# Fitting a helical minibinder to an Actinomycetota protein

A methionine on the target's surface lay against both helices of the starting binder, in a site made of helices and loops. The target was an unannotated protein from Actinomycetota, possibly a single domain of it, and the binder had 69 residues. All structures and binding effects described here were predicted by computer, not measured in a laboratory.

Target sequence: MKKFFALTLVVLSGVVPASSAHAATSGQRNALHSAQAYIAMAGFSKAGLTKQLVYERFSKSEARWAVNHVRVSWNAEAVQSARAYLKMTSFSREGLITQLEYEGFTHSQAVYGVRKAYR

Starting binder: DELEELKKSFFEALRALIKLISFHTKQIAEAFENDPDEIPDLIEKIAEQLEKMLEYIIKLYRKLQAAEQ

Co-folded model of the target and the binder:
């Protein structure tokens, strides 16, 4: 009855177990926390953020899980990235779109980001 | 507050520099295959752009140092 006591104790303490025996792992939660911190500091593409998390030694599956669960607009990230470049140096519109695509933004995200930032 | 904003700006600028260097590396590699005669002009333009980005980053770092005192 160990499982029964553990579940009962959790319920009595006011902590409801996650609705799944598939609750996020410690690694997934830490990857998500790291993803949120990066988004707060700079504009990341989805692909770029995934690579950044793997660089920090999260597994590929943890990184993929985290970037699929982080609450973000990838269009807004593209705007932030485009603005960062324009603060530092001049770009043609097409050159900046190309740079954002090299960062891993989709074409539509890069066009959106440059259109908003180039104002 | 102000210190945290400066740290964010510094990180963002450094990341942008690194990403742009990656783009320029690919740009030169493509020029070697397609139009090697443009490479000297391309390097000159790249050097000017990087110089401006480095000046901005150094300025941010000096502001960050001052804010920590």

Each mutant was made from, and compared with, the best design so far, called the parent.

## 1. Position 8

The first mutant had threonine in place of Lys8, a first-helix residue that grazed the target's Ala40 and Met41. Its predicted interface was likely worse than the parent's, and the swap was dropped. No reliable pose emerged, which such light contacts did not explain.

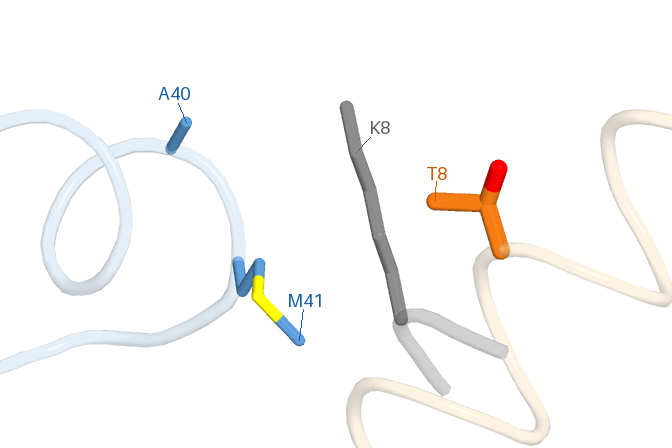
Threonine in place of Lys8 near the target's Ala40 and Met41, with the old side chain gray, the new one orange and target residues blue. These views use one predicted model apiece and draw its polar contacts as dashes; the discussion ignores those that don't recur across predictions.

## 2. Position 12

Phenylalanine went in place of Glu12, which rested on the target's Ala42 and Ala84 and hydrogen-bonded to Gln80. The swap was expected to lower affinity and was discarded. The complex could not be modelled with confidence; perhaps a bulky, uncharged ring was a poor substitute for the carboxylate.

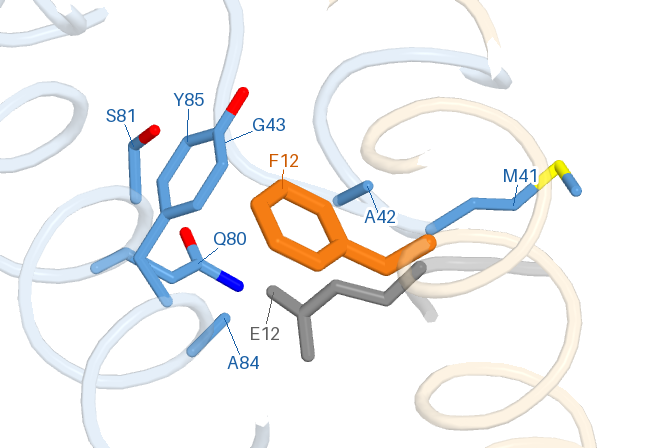
Phenylalanine in place of Glu12, with the target's Ala42, Gln80 and Ala84.

## 3. Position 15

This mutant carried histidine in place of Arg15, which lay on the target's Phe44 and hydrogen-bonded to the Gly43 backbone. The modelled binder gripped far better and became the parent.

His15 packed against the target's Ala42 and Phe44, while the binder's Lys19 gained a hydrogen bond to Ser81 and a salt bridge with Glu103. The compact ring may have fitted this loop better, letting the helix settle.

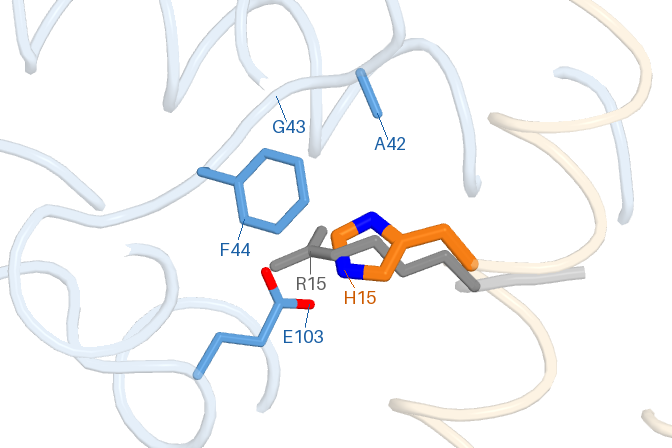
Histidine in place of Arg15, with the target's Ala42, Gly43, Phe44 and Glu103.

## 4. Position 7

Glutamate was tried in place of Lys7, which only brushed the target's Met41. The mutant was predicted to bind about as well as the parent and was not adopted. Glu7 made no lasting contact, suggesting that charge mattered little this far out.

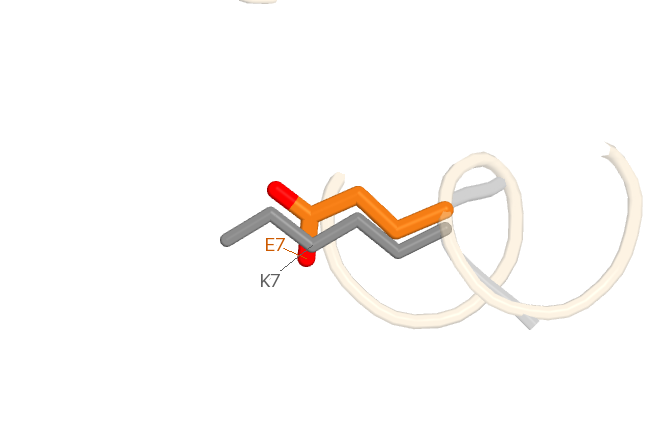
Glutamate in place of Lys7, with no target residue close enough to draw.

## 5. Position 53

On the second helix, tyrosine went in place of Met53, which packed against the target's Tyr85, Met88 and Thr89. The predicted hold was far looser, so methionine stayed.

Tyr53 kept Met88 and Thr89 but lost Tyr85. The binder's Ala13 also left Met88 and its Lys52 left Thr89, although Lys19 and Leu20 found new contacts. A rigid ring probably could not follow the surface as flexible methionine did.

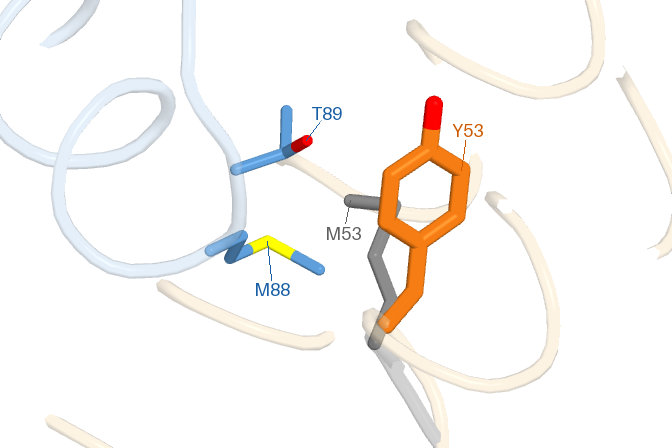
Tyrosine in place of Met53 by the target's Met88 and Thr89, with the old binder laid onto the new pose.

## 6. Position 20

The swap was glutamate in place of Leu20, which sat against the target's Phe91 and Gln99. The computed interface was likely worse, and leucine was retained. Glu20 merely skimmed Tyr85, Phe91 and Gln99, plausibly because a charged group preferred water to this aromatic patch.

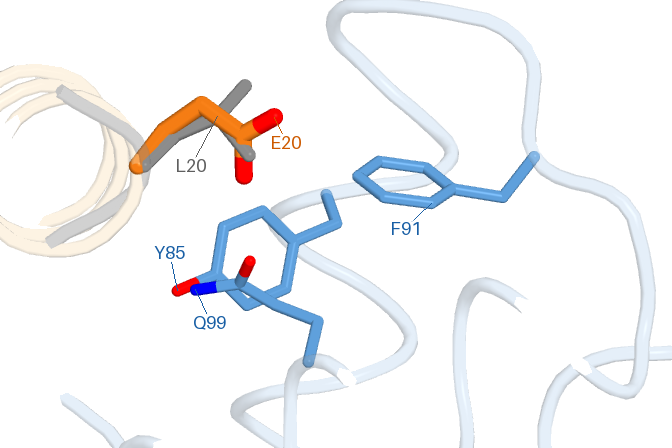
Glutamate in place of Leu20, with the target's Tyr85, Phe91 and Gln99.

## 7. Position 23

Histidine went in place of Phe23, which lay across the target's Thr98, Gln99 and Tyr102. This was expected to raise affinity and was carried forward.

His23 preserved that packing and added a hydrogen bond to Gln99, though the binder's Leu20 lost touch with that glutamine. A flat ring with polar nitrogens seemed to suit these partly polar neighbours.

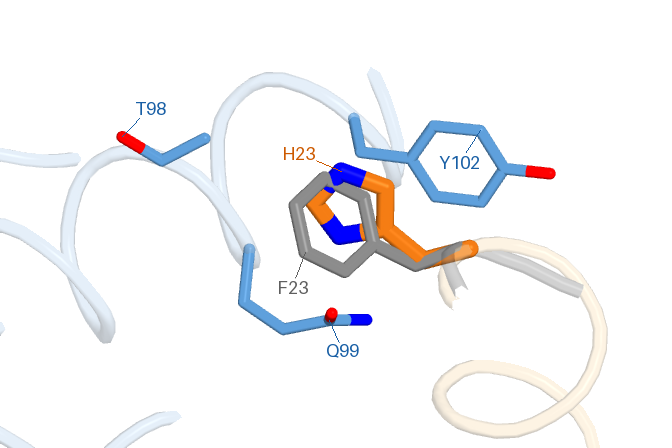
Histidine in place of Phe23 by the target's Thr98, Gln99 and Tyr102, with the old binder laid onto the new pose.

## 8. Position 12

This mutant had lysine in place of Glu12, which still touched the target's Ala42 and Ala84 and bonded to Gln80. Its modelled grip was far worse, and it was set aside.

Lys12 also bonded to Gln80 and packed on Met41 and Ala42, but left Ala84. Both lysine and phenylalanine removed a negative charge, which may have been useful near the target's Lys87.

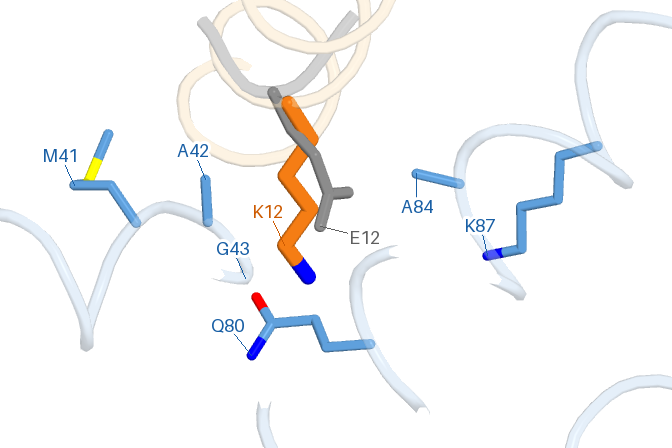
Lysine in place of Glu12, with the target's Met41, Ala42, Gln80, Ala84 and Lys87.

## 9. Position 11

Tyrosine was put in place of Phe11, which leaned on the target's Tyr38, Met41 and Ala42. The mutant was predicted to bind about as tightly as the parent, which stood. Tyr11 kept Met41 and Ala42 but not Tyr38, so that contact was apparently dispensable.

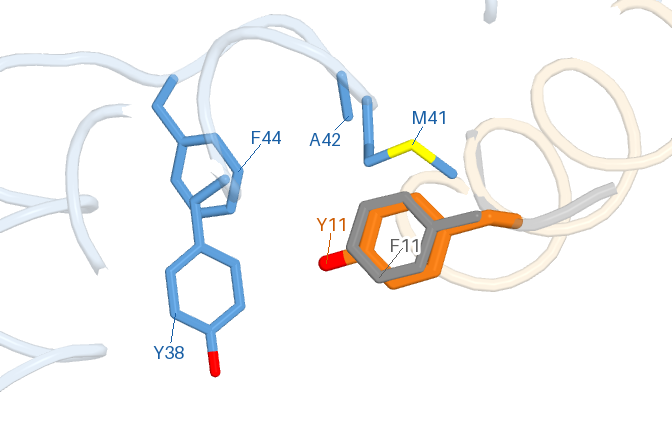
Tyrosine in place of Phe11, with the target's Tyr38, Met41 and Ala42.

## 10. Position 16

Tyrosine went in place of Ala16, which touched just the target's Tyr85. The computed hold was tighter, making this mutant the parent.

Tyr16 spread over the target's Ala42, Ser81, Ala84, Tyr85 and Met88 and hydrogen-bonded to the Gly43 backbone. New hydrogen bonds joined the binder's Lys8 to the Ala40 backbone, Gln49 to Thr89 and Lys52 to Ser90, while its Phe11 slipped off Tyr38 and Ala42. Alanine may have left useful space empty, but with so much shifting, the cause was uncertain.

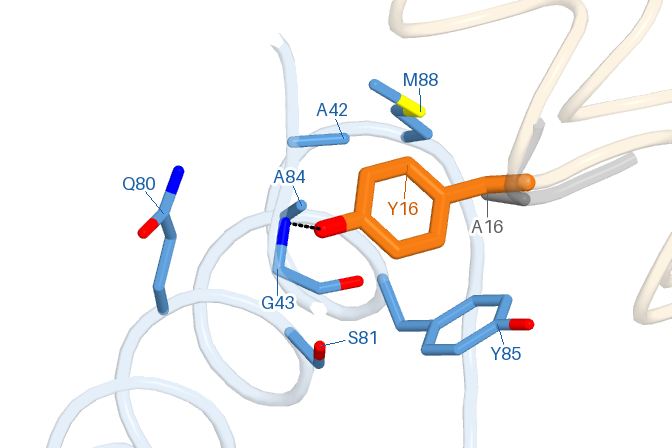
Tyrosine in place of Ala16, with the target's Ala42, Gly43, Ser81, Ala84, Tyr85 and Met88.

## 11. Position 53

Glutamate was tried in place of Met53, which now rested on the target's Tyr85 and Met88. The predicted interface was likely far worse, and the swap was rejected. No trustworthy pose was found. Together with the tyrosine result, this suggested a need for a side chain both pliable and nonpolar.

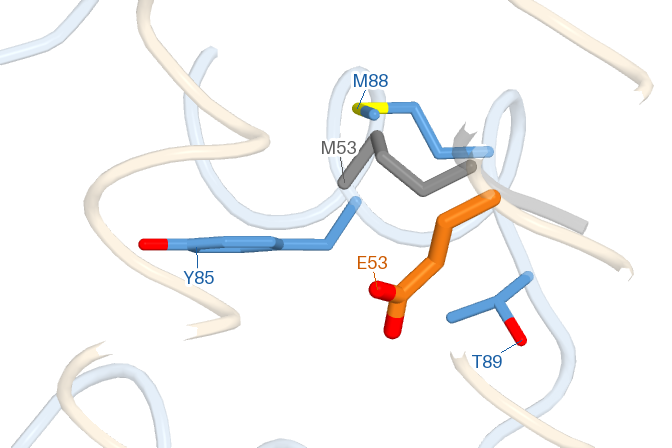
Glutamate in place of Met53, with the target's Tyr85, Met88 and Thr89.

## 12. Position 16

Threonine went in place of Tyr16, which stretched from the target's Ala42 and Gly43 to Tyr85 and Met88. Affinity was expected to stay about the same, and tyrosine remained.

Thr16 touched the target's Ala84, Tyr85 and Met88. The binder's Phe11 regained Tyr38 and Ala42, and its Glu12 bonded to Gln80 again, perhaps offsetting losses at Lys8, Leu20 and Gln49. A large ring was apparently not essential.

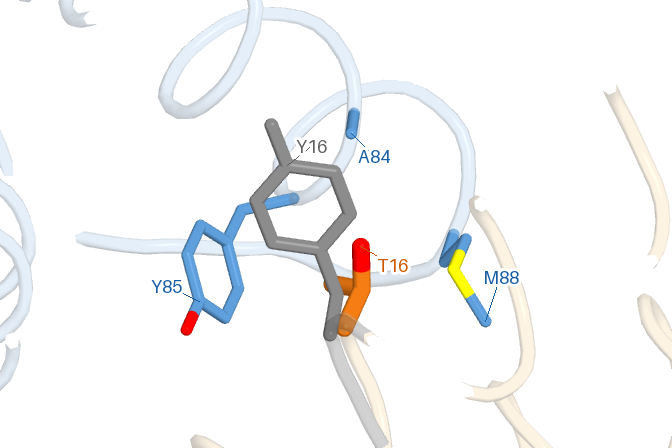
Threonine in place of Tyr16 by the target's Ala84, Tyr85 and Met88, with the old binder laid onto the new pose.

## 13. Position 16

Histidine was then tried in place of Tyr16, with its broad packing and its bond to the target's Gly43. The modelled binder gripped worse and was not kept.

His16 lay on the target's Ser81, Ala84, Tyr85 and Met88, and its backbone bonded to Tyr85. It lost Ala42 and Gly43, but so had threonine, and the binder's Phe11 and Glu12 recovered the same partners. The contacts did not explain the difference.

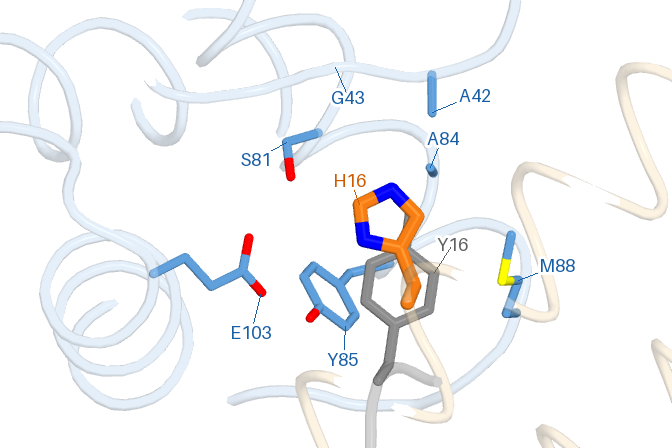
Histidine in place of Tyr16, with the target's Gly43, Ser81, Ala84, Tyr85 and Met88.

## 14. Position 11

Tyrosine was retested in place of Phe11, which had no stable target contact in the current parent. The mutant was predicted to bind about equally well and was passed over. Tyr11 just grazed the target's Met41, so its hydroxyl seemed to offer little.

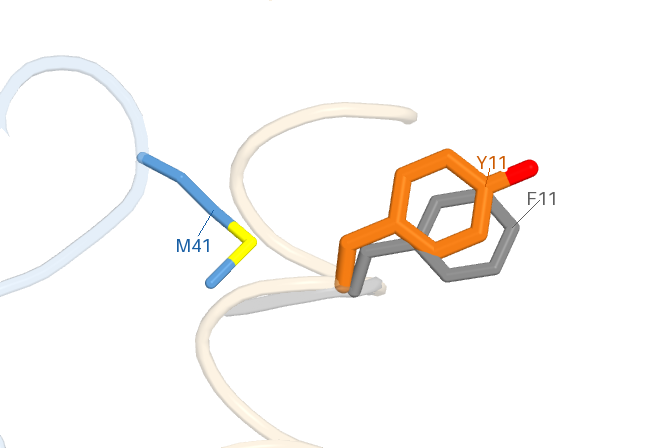
Tyrosine in place of Phe11, with the target's Met41.

## 15. Positions 19 and 49

This mutant combined alanine in place of Lys19 with arginine in place of Gln49. Lys19 touched the target's Glu103 and bonded through its backbone to Gln99; Gln49 bonded to Thr89 and Ser90 and lay on Phe91. The predicted hold was looser, and neither swap was kept.

Both new residues retained those contacts, although the binder's Tyr16 left the target's Ala42. The contacts offered no clear reason, and neither swap could be blamed alone.

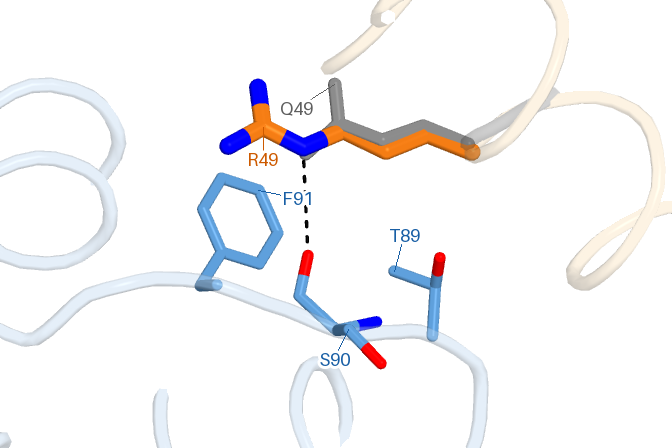
Arginine in place of Gln49 by the target's Thr89, Ser90 and Phe91, with the old binder laid onto the new pose.

## 16. Position 20

Phenylalanine went in place of Leu20, which packed against the target's Phe91. The computed interface was likely on a par with the parent's, so leucine stayed. Phe20 also met Phe91, while the binder's Gln49 lost it. Given the glutamate result, nonpolar character seemed to matter more than shape.

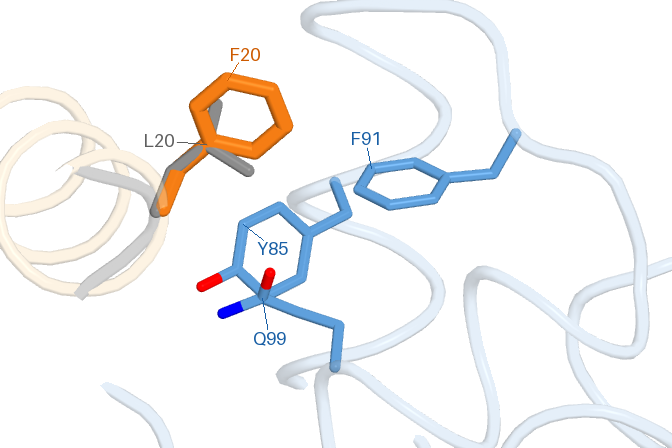
Phenylalanine in place of Leu20, with the target's Tyr85, Phe91 and Gln99.

## 17. Position 49

Asparagine was put in place of Gln49, which engaged the target's Thr89, Ser90 and Phe91. The swap was expected to lower affinity greatly and was dropped.

Asn49 bonded to Thr89 but missed Ser90 and Phe91, and the binder's Tyr16 came off Met88. One methylene shorter, the side chain probably could not span the loop.

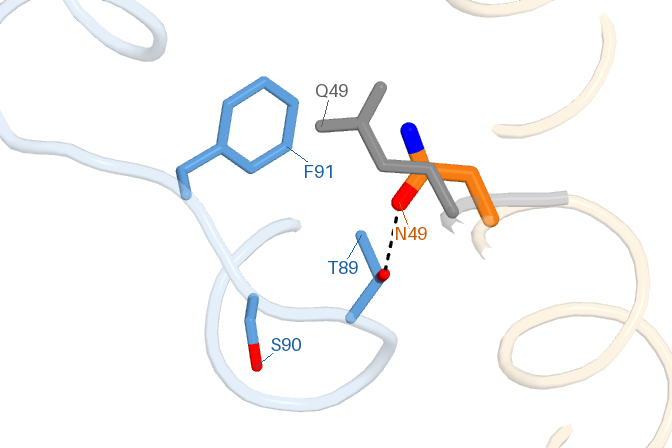
Asparagine in place of Gln49, with the target's Thr89, Ser90 and Phe91.

## 18. Positions 22 and 56

Isoleucine in place of Ser22 was paired with leucine in place of Tyr56. Ser22 touched and hydrogen-bonded to the target's Tyr102, and Tyr56 covered Lys87 and Met88. The modelled grip was far worse, and the parent stood.

No dependable pose resulted. Losing the serine hydroxyl, the tyrosine ring or both could have been responsible.

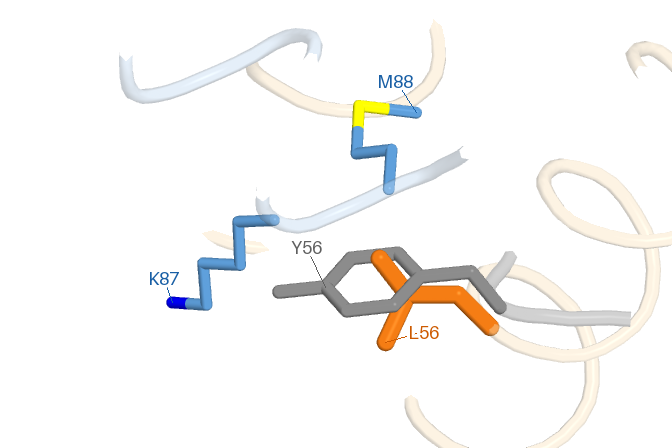
Leucine in place of Tyr56, with the target's Lys87 and Met88.

## 19. Positions 11 and 19

This mutant had glutamine in place of Phe11 and asparagine in place of Lys19. Phe11 lacked a steady partner, while Lys19 touched the target's Glu103 and bonded through its backbone to Gln99. The mutant was predicted to bind more tightly and replaced the parent.

Gln11 packed on the target's Met41, Asn19 kept the lysine's contacts, and the binder's Met53 regained Thr89. Exchanging an idle hydrophobic ring for a polar group may have helped, but neither swap was tested alone.

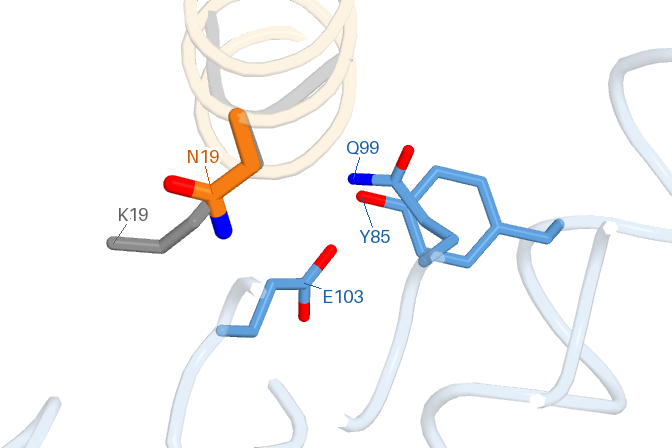
Asparagine in place of Lys19, with the target's Tyr85, Gln99 and Glu103.

## The resulting design

The last mutant was the best overall, carrying Gln11, His15, Tyr16, Asn19 and His23. It was predicted to bind far better than the starting design, with a confidently modelled interface.

Final binder: DELEELKKSFQEALHYLINLISHHTKQIAEAFENDPDEIPDLIEKIAEQLEKMLEYIIKLYRKLQAAEQ

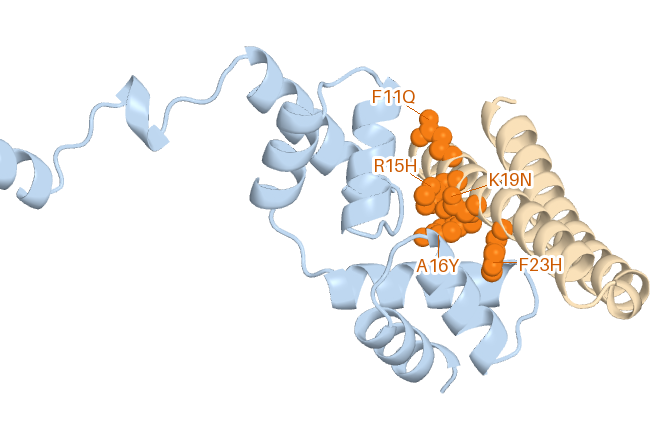
The final complex, with the target pale blue, the binder pale orange and side chains that differ from the start as orange spheres.

## What this target wants

Around the target's Tyr85 and Met88, the predictions favored flexible, nonpolar methionine at binder position 53 and tyrosine or threonine at 16. By the target's Phe91, they favored leucine or phenylalanine at 20, and glutamine at 49 to reach along the Thr89 loop.

On either side, they favored histidines: at binder position 15 against the target's Ala42 to Phe44 loop, and at 23 against Thr98, Gln99 and Tyr102. The binder's Lys8 and Glu12 were best left alone. Its Ser22 and Tyr56 were supported only as a pair, as were Gln11 and Asn19, while positions 7 and 11 appeared tolerant.

The predictions argued against glutamate at 20 or 53, tyrosine at 53, histidine at 16, phenylalanine or lysine at 12, threonine at 8, and shortening the side chain at 49 to asparagine.